# Reading an antibody interface on a GNAT acetyltransferase

We begin with an antibody Fv, modeled against an acetyltransferase of the GNAT family from Pseudomonadota.

Here is our starting design: VH: QVQLVQSGAEVKKPGASVKVSCKASGYTSKYYFINWVRQAPGQGLEWMGDINFNNGELQYDKKFQGRVTMTRDTSISTAYMELSRLRSDDTAVYYCARVEPESDDFYDFDVWGQGTTVTVSS VL: DIQMTQSPSFLSASVGDRVTITCRASQGISSYLAWYQQKPEKAPKRLIYAADKLASGVPSRFSGSGSGTEFTLTISSLQPEDFATYYCQQAGYLPITFGQGTKLEIK

And here is the target: MLQRTPLATEAMYLMMRRVFADMGYRRYEWKCDALNAPSRAAATRLGFQFEGIFRQALVYKGRNRDTAWFSIIDAEWPALQTAFEKWLAPENFDKDGQQIRRLADFR

Folding the sequences together gives this model.
Amino acid sequence: MLQRTPLATEAMYLMMRRVFADMGYRRYEWKCDALNAPSRAAATRLGFQFEGIFRQALVYKGRNRDTAWFSIIDAEWPALQTAFEKWLAPENFDKDGQQIRRLADFR
Amino acid sequence: QVQLVQSGAEVKKPGASVKVSCKASGYTSKYYFINWVRQAPGQGLEWMGDINFNNGELQYDKKFQGRVTMTRDTSISTAYMELSRLRSDDTAVYYCARVEPESDDFYDFDVWGQGTTVTVSS
Amino acid sequence: DIQMTQSPSFLSASVGDRVTITCRASQGISSYLAWYQQKPEKAPKRLIYAADKLASGVPSRFSGSGSGTEFTLTISSLQPEDFATYYCQQAGYLPITFGQGTKLEIK
Repeated sequence: MLQRTPLATEAMYLMMRRVFADMGYRRYEWKCDALNAPSRAAATRLGFQFEGIFRQALVYKGRNRDTAWFSIIDAEWPALQTAFEKWLAPENFDKDGQQIRRLADFR
Repeated sequence: QVQLVQSGAEVKKPGASVKVSCKASGYTSKYYFINWVRQAPGQGLEWMGDINFNNGELQYDKKFQGRVTMTRDTSISTAYMELSRLRSDDTAVYYCARVEPESDDFYDFDVWGQGTTVTVSS
Repeated sequence: DIQMTQSPSFLSASVGDRVTITCRASQGISSYLAWYQQKPEKAPKRLIYAADKLASGVPSRFSGSGSGTEFTLTISSLQPEDFATYYCQQAGYLPITFGQGTKLEIK
């Protein structure tokens, strides 16, 4: 699994950087099943702000599914970009590849 | 290093409300969830809901929807749980517990408050 | 909602014994499972997260295994201080749910 690796976090960072810096967009969106606890935790770790629940947004496996929506906006991105870059820096990982400081600690 | 310190025991009559506080100390980050979990005497653990301390996102268990209100005050690092229209079967120890978001695949409780006993009796 | 079923509900064992407690989820939860120890009149204490990862400060005699719907907690050599009730918790979907508990008595 690549989840929680520097590669997985870097992939998310690069996608967000492309959206804000290269494409000039004012927001980057995250959506998930409202009941998905790991996705809510991930959105919090990556700095997303909660926007709301879209009720019965999808039908999945024969039942209605609510969608939780989150975003990062352009005004927030410069500080988040700095935090990602500090977190990803080689000095933030020990000899075993484990983070020394958490992403949240740089924000 | 993070501790969760809860308000003291409460005795209430049926129909009243109770508001329990949960103060985080020793940590300045806002990037965590506070969950509320209760335990009736001799019983197991029952999740009531959570609040994202940073952005205020809420999720309530349907069982408590309409009776529970979870809030936070970021200026004093304190979360609150208020349960209204109390019944005798709401007698329990109420815990706050933290989810640490640095494991985006993990929604488990790394720090627990000491618990607040709420007794509802006529 | 995901129902978590623990077995046994009650267990009596001697110091030095190897003890195994099982937990079954009503639907797949991947590795999103934690184990807690609770002593009388105390808050729960996390032992295991992500099904098999030992929490900081927890003795190595505790270990976890499993994925999907079936999970185990093992205490390799029971100590007197291990008298407690043990709970599993699924961490994949809201509402968060716990097993009904396993009370472990030390002979």

All the structures and binding effects are computed, not measured, and may be mistaken. Residues are numbered sequentially along each chain, without an antibody numbering scheme.

The Fv sits over a target helix that includes A37 through R45. VH F33 lies across that helix, while VH D50 and E57 form salt bridges with target R40. To one side, VH E100 pairs with target R102. To the other, VL G92 and L94 make backbone hydrogen bonds with target A37 and L35. We compare each variant with its parent, the best design up to that point.

## The VH aromatics on the helix

First, VH Y107K, and the predicted call is far worse. In the parent, this CDR-H3 tyrosine rests against target A37. The lysine variant cannot be placed reliably, so we have no new contacts to read. A plausible explanation is that a broad ring covers alanine's small nonpolar surface in a way that a flexible, charged chain cannot.

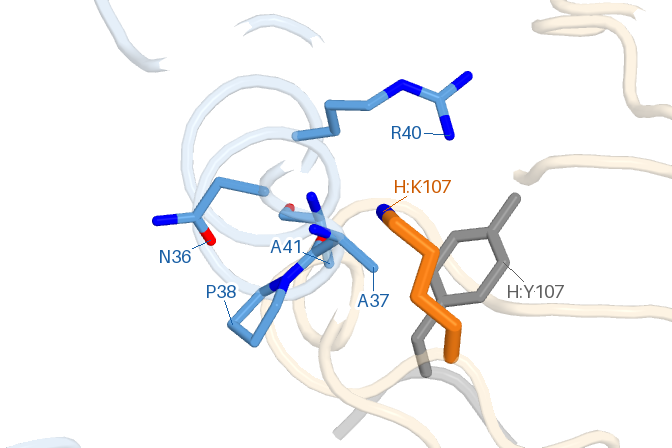
VH Y107K is laid onto the parent's pose, with the old side chain gray, the new one orange, and target N36, A37, P38, R40 and A41 blue. The close-ups each come from a single predicted structure, whose polar contacts are dashed; the text follows the consensus of the predictions, so the two can differ.

Variant VH F33H, modeled against the target, gives a loss in affinity. The CDR-H1 phenylalanine spans target R40, A41 and T44, and with histidine the pose becomes uncertain. Histidine is also aromatic, but smaller and more polar, so we can infer that this patch prefers a more hydrophobic ring.

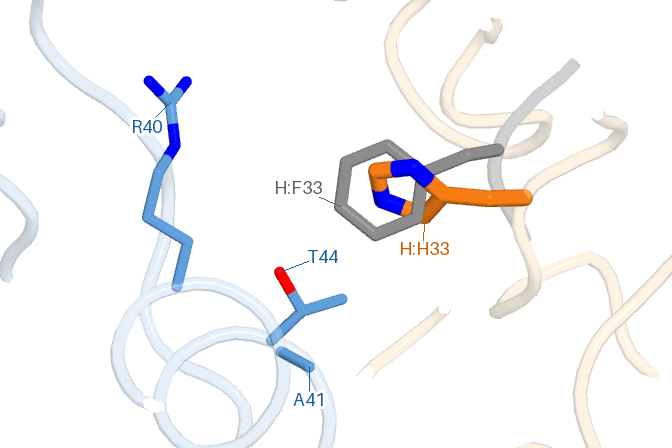
VH F33H appears with target R40, A41 and T44.

## Around the target's arginines

Predicted binding after VH Y31D and VH E102Q together is on par with that of the parent. In CDR-H1, the tyrosine leans on target A104 and R107; aspartate keeps the A104 contact and forms a salt bridge with R107. In CDR-H3, the glutamate lies against target R102, whereas glutamine only grazes R45, Q99 and R102. The new salt bridge brings the pair no net benefit, and we keep neither mutation.

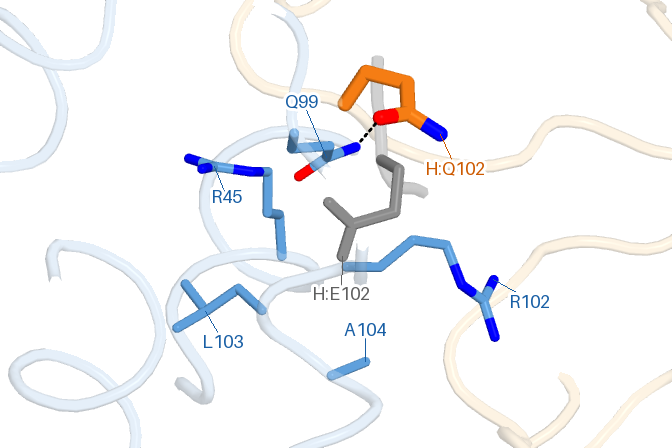
VH E102Q, from the paired variant, is shown near target R45, Q99 and R102.

When VH E57R is modeled, the complex is strongly destabilized. This CDR-H2 glutamate pairs with target R40 and sits against target F50 and F70. The arginine variant yields no trustworthy pose, but the chemistry suggests a reason: we remove a salt bridge and bring a positive charge toward another positive charge.

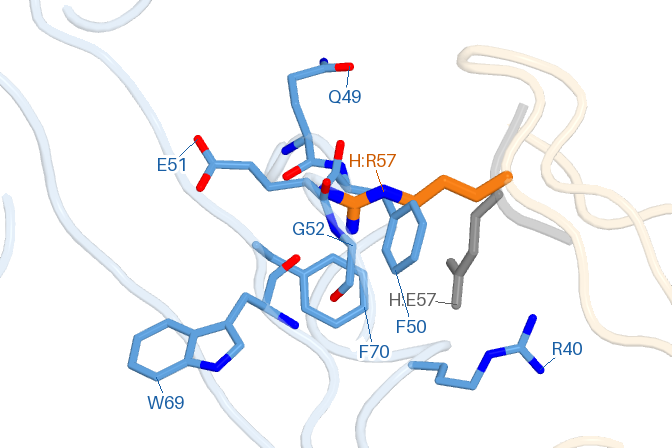
VH E57R is laid onto the parent's pose, among target residues including R40, F50 and F70.

Were the binder to take on VH E102Q alone, we would expect essentially no change in binding. The side chain trades its contact with target R102 for a hydrogen bond to target Q99, and neighboring loop contacts shift. The charge here seems dispensable, which also suggests that VH Y31D is roughly neutral in the earlier pair. The starting design remains our parent.

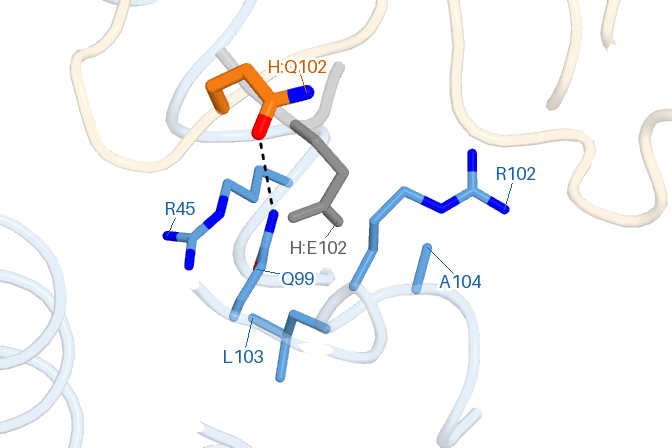
VH E102Q alone is shown with target R45, Q99 and R102.

## CDR-L3 at the start of the helix

The variant combining VL A91G and VL G92S shows better predicted binding. Position 91 only brushes target A37 and P38, before and after, and position 92 keeps its backbone hydrogen bond with A37. Nearby, VL Y93 gains contact with target L35, while VH D105 loses target Q3. Moving the flexible glycine along by a position may let the loop settle more comfortably, although we cannot credit either mutation separately. Both go forward in the new parent.

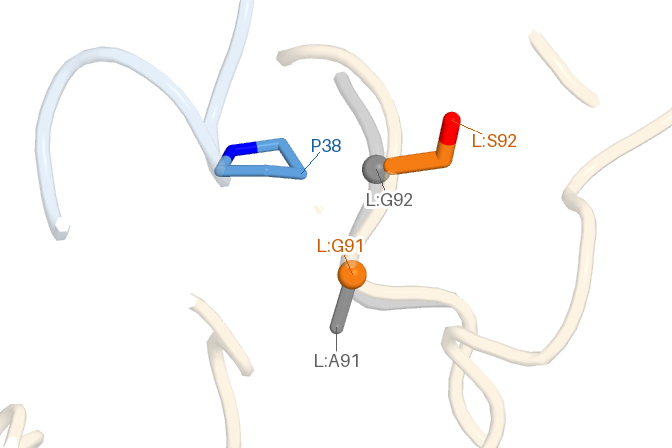
VL A91G and G92S are shown beside target P38.

## The loops facing target R4

Next comes VH F106S, where the predicted call is better. The CDR-H3 phenylalanine lies against target R4; serine gives that up and only skims target A41. Elsewhere in the loop, VH E102 gains a hydrogen bond to target Q99. Perhaps the hydrophobic ring costs the loop more than its contact repays, though the contacts alone do not settle this. We carry the serine forward.

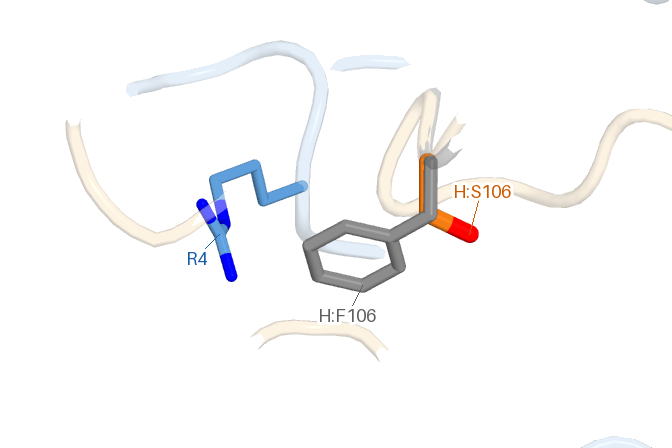
VH F106S is shown with target R4.

Variant VL S31R, assessed against the target, gives about the same predicted affinity. The CDR-L1 serine hardly reaches target R4, and arginine finds no lasting partner. This position appears too peripheral for the added charge to matter, so serine stays.

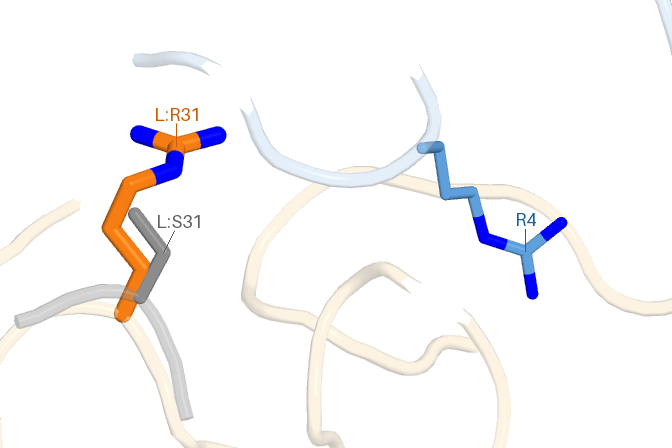
VL S31R is shown with target R4.

Computed binding after VL A50Y and VL I96W is far worse than that of the parent. In CDR-L2, tyrosine turns a glancing contact with target R4 into a close one. In CDR-L3, tryptophan reaches target A37, where isoleucine has no consistent contact. But notice VH Y107: it leaves target A37 for P38 and A41, and VH D105 loses P38. The added bulk may displace CDR-H3 from a favorable seat, even as VH E102 gains a salt bridge with target R45. We cannot divide the blame, and both mutations are dropped.

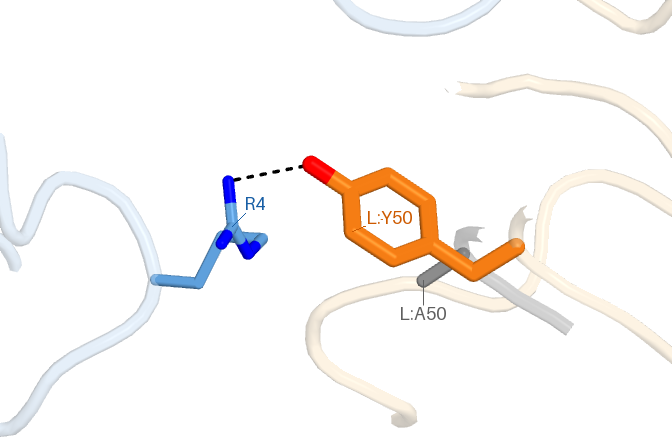
VL A50Y, from the paired variant, appears beside target R4.

## Along the helix and the loop before it

When we model VH F33E with VL Y93F, the complex is greatly destabilized. Glutamate makes only faint contact with target R40 and A41, where the ring covers both along with T44. The VL phenylalanine keeps target L35 and exchanges D33 for N36. Meanwhile, VH Q59 loses its hydrogen bond to the backbone of target A34. Given the histidine result, losing VH F33 is the likelier cause, but this pair does not isolate it.

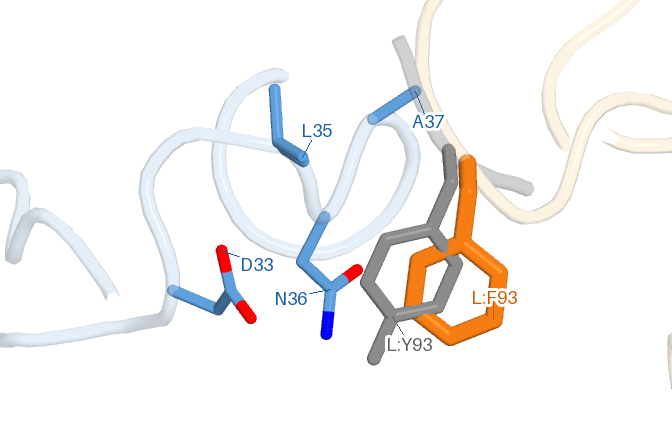
VL Y93F, from the paired variant, is shown with target D33, L35, N36 and A37.

Were the binder to take on VH D105Y, predicted binding would stay about where it is. In the current parent, this CDR-H3 aspartate contacts target P38. Tyrosine extends across P38, A41, A42 and R45 and hydrogen-bonds to R45, while VH P101 loses its own contact with that arginine. The trade may offset the gain, so a larger footprint need not mean a better design. We keep aspartate.

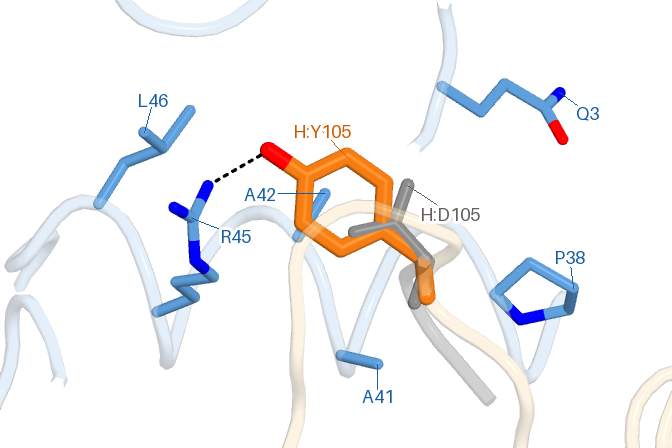
VH D105Y is shown among target residues including P38, A41, A42 and R45.

The VL Y32F variant shows essentially unchanged binding in the prediction. Either ring at this CDR-L1 position rests on target P38. Aromatic faces sit well against proline, and the hydroxyl seems to add little. The parent keeps its tyrosine.

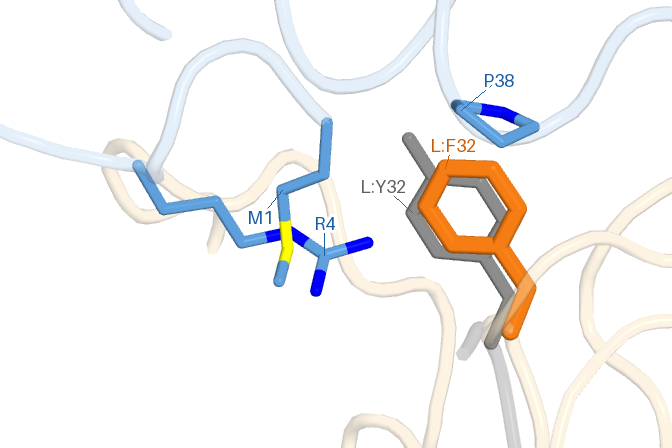
VL Y32F appears with target M1, R4 and P38.

For VL Y93L, the computed call is no real difference. The CDR-L3 tyrosine contacts target D33 and L35, and leucine retains only L35. A nonpolar partner for that target leucine may be all this position needs. Again, the parent stands.

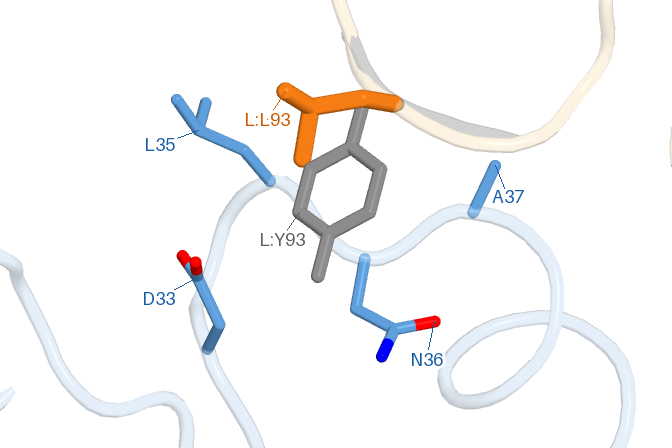
VL Y93L appears with target D33, L35, N36 and A37.

Variant VH S106R, modeled against the target, gives no appreciable change in affinity. Like serine, arginine scarcely meets target A41. Since a long side chain is tolerated, the earlier gain here probably owes more to removing phenylalanine than to serine's small size. We stay with serine.

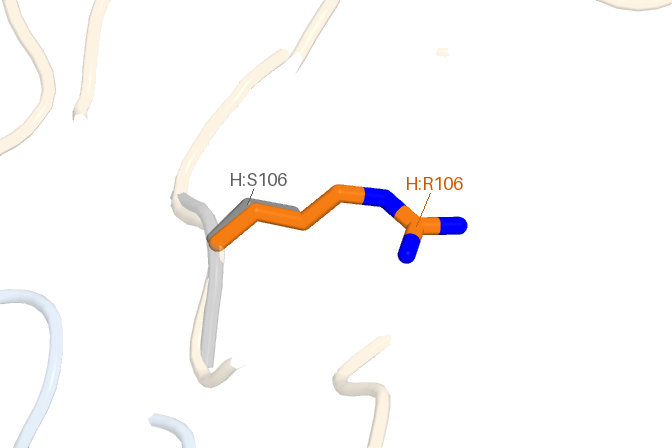
VH S106R is shown with no target residue near enough to draw.

Predicted binding after VH F33R is far worse than that of the parent. Arginine still contacts target T44 and even hydrogen-bonds to it, but it gives up the ring's fit over R40 and A41 and puts a positive charge near R40. VH Q59 and P101 also lose their contacts with target A34 and T44, respectively. Repulsion probably contributes, though the feature shared by histidine, glutamate and arginine here is the loss of a nonpolar ring.

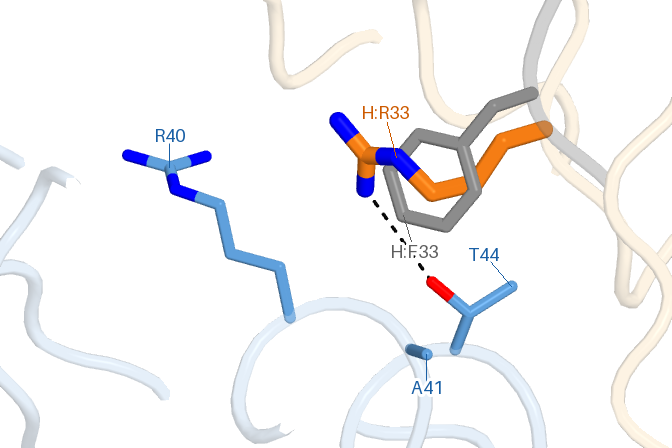
VH F33R is shown with target R40, A41 and T44.

## CDR-H2 and the target strand

When VH N55D is modeled, the complex is stabilized. Asparagine lies against target F50; aspartate keeps that contact and adds a hydrogen bond to the F50 backbone. Its neighbor, VH N54, gains a hydrogen bond to target Q49. Aspartate is nearly the same shape as asparagine but is a stronger hydrogen-bond acceptor, which may help seat the loop against this strand. This variant becomes the parent.

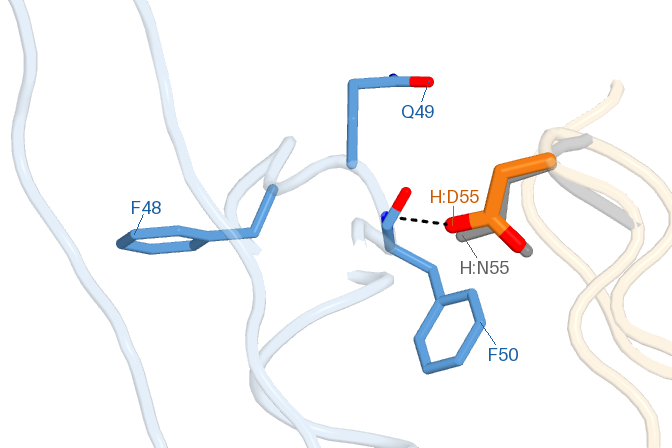
VH N55D is shown beside target F48, Q49 and F50.

## VL against target P38 and L35

Were this parent to take on VL Y32F, the expected result would again be no real change in binding. Both rings cover target P38, as before. A hydrogen bond appears elsewhere, between VH Y27 and target D105, without evident benefit. Tyrosine stays.

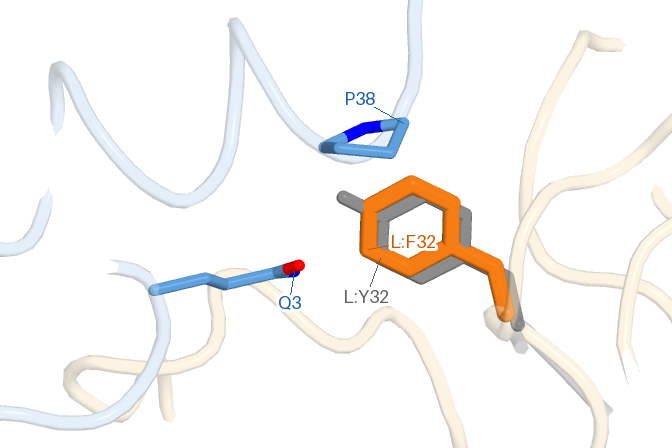
VL Y32F is shown with target Q3 and P38.

The VL L94F variant shows poorer predicted binding. Phenylalanine preserves leucine's backbone hydrogen bond with target L35 and its contacts with L35 and R40, and it also reaches A37. Next door, however, VL Y93 loses its hydrogen bond and its contact with target D33. That is unlikely to be the whole story, because VL Y93L gives up D33 at no clear cost. The larger ring may crowd CDR-L3, and we keep leucine.

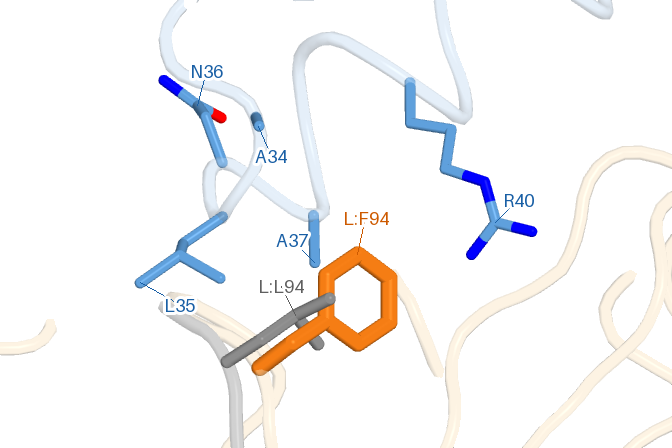
VL L94F appears among target residues including L35, A37 and R40.

## The whole interface

Our best design carries VH N55D and F106S together with VL A91G and G92S, and it is predicted to bind far better than the start.

Here is its sequence: VH: QVQLVQSGAEVKKPGASVKVSCKASGYTSKYYFINWVRQAPGQGLEWMGDINFNDGELQYDKKFQGRVTMTRDTSISTAYMELSRLRSDDTAVYYCARVEPESDDSYDFDVWGQGTTVTVSS VL: DIQMTQSPSFLSASVGDRVTITCRASQGISSYLAWYQQKPEKAPKRLIYAADKLASGVPSRFSGSGSGTEFTLTISSLQPEDFATYYCQQGSYLPITFGQGTKLEIK

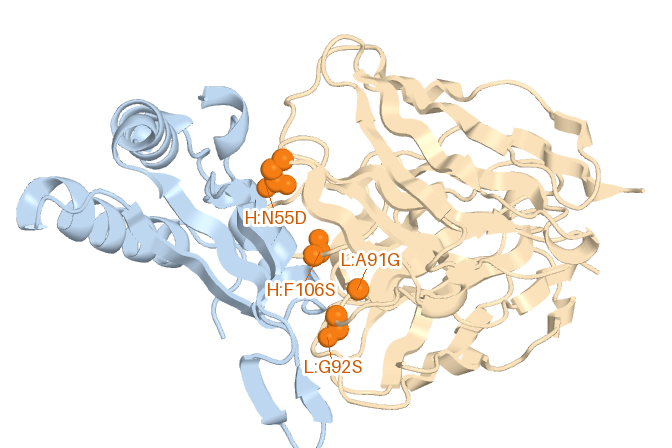
The final complex is shown with the target pale blue, the binder pale orange, and the side chains that differ from the start as orange spheres.

So what does this target want? On its helix, the predictions favor aromatic cover: phenylalanine at VH 33 over target R40, A41 and T44, and tyrosine at VH 107 against target A37. They favor acidic partners for target R40, supplied by VH E57 and the untested VH D50, and an aspartate at VH 55 to meet the backbone of target F50. In CDR-L3, they favor glycine and serine together at VL 91 and 92, with leucine at VL 94 and the backbone hydrogen bonds to target A37 and L35 intact.

There is latitude at VL 31, 32 and 93 and at VH 102 and 105, while VH 106 fares better with serine or arginine than with phenylalanine. The predictions argue against positive charge near target R40, polar replacements for VH F33 and Y107, and extra bulk at VL 94 or at VL 50 and 96 together, even when that bulk makes new contacts.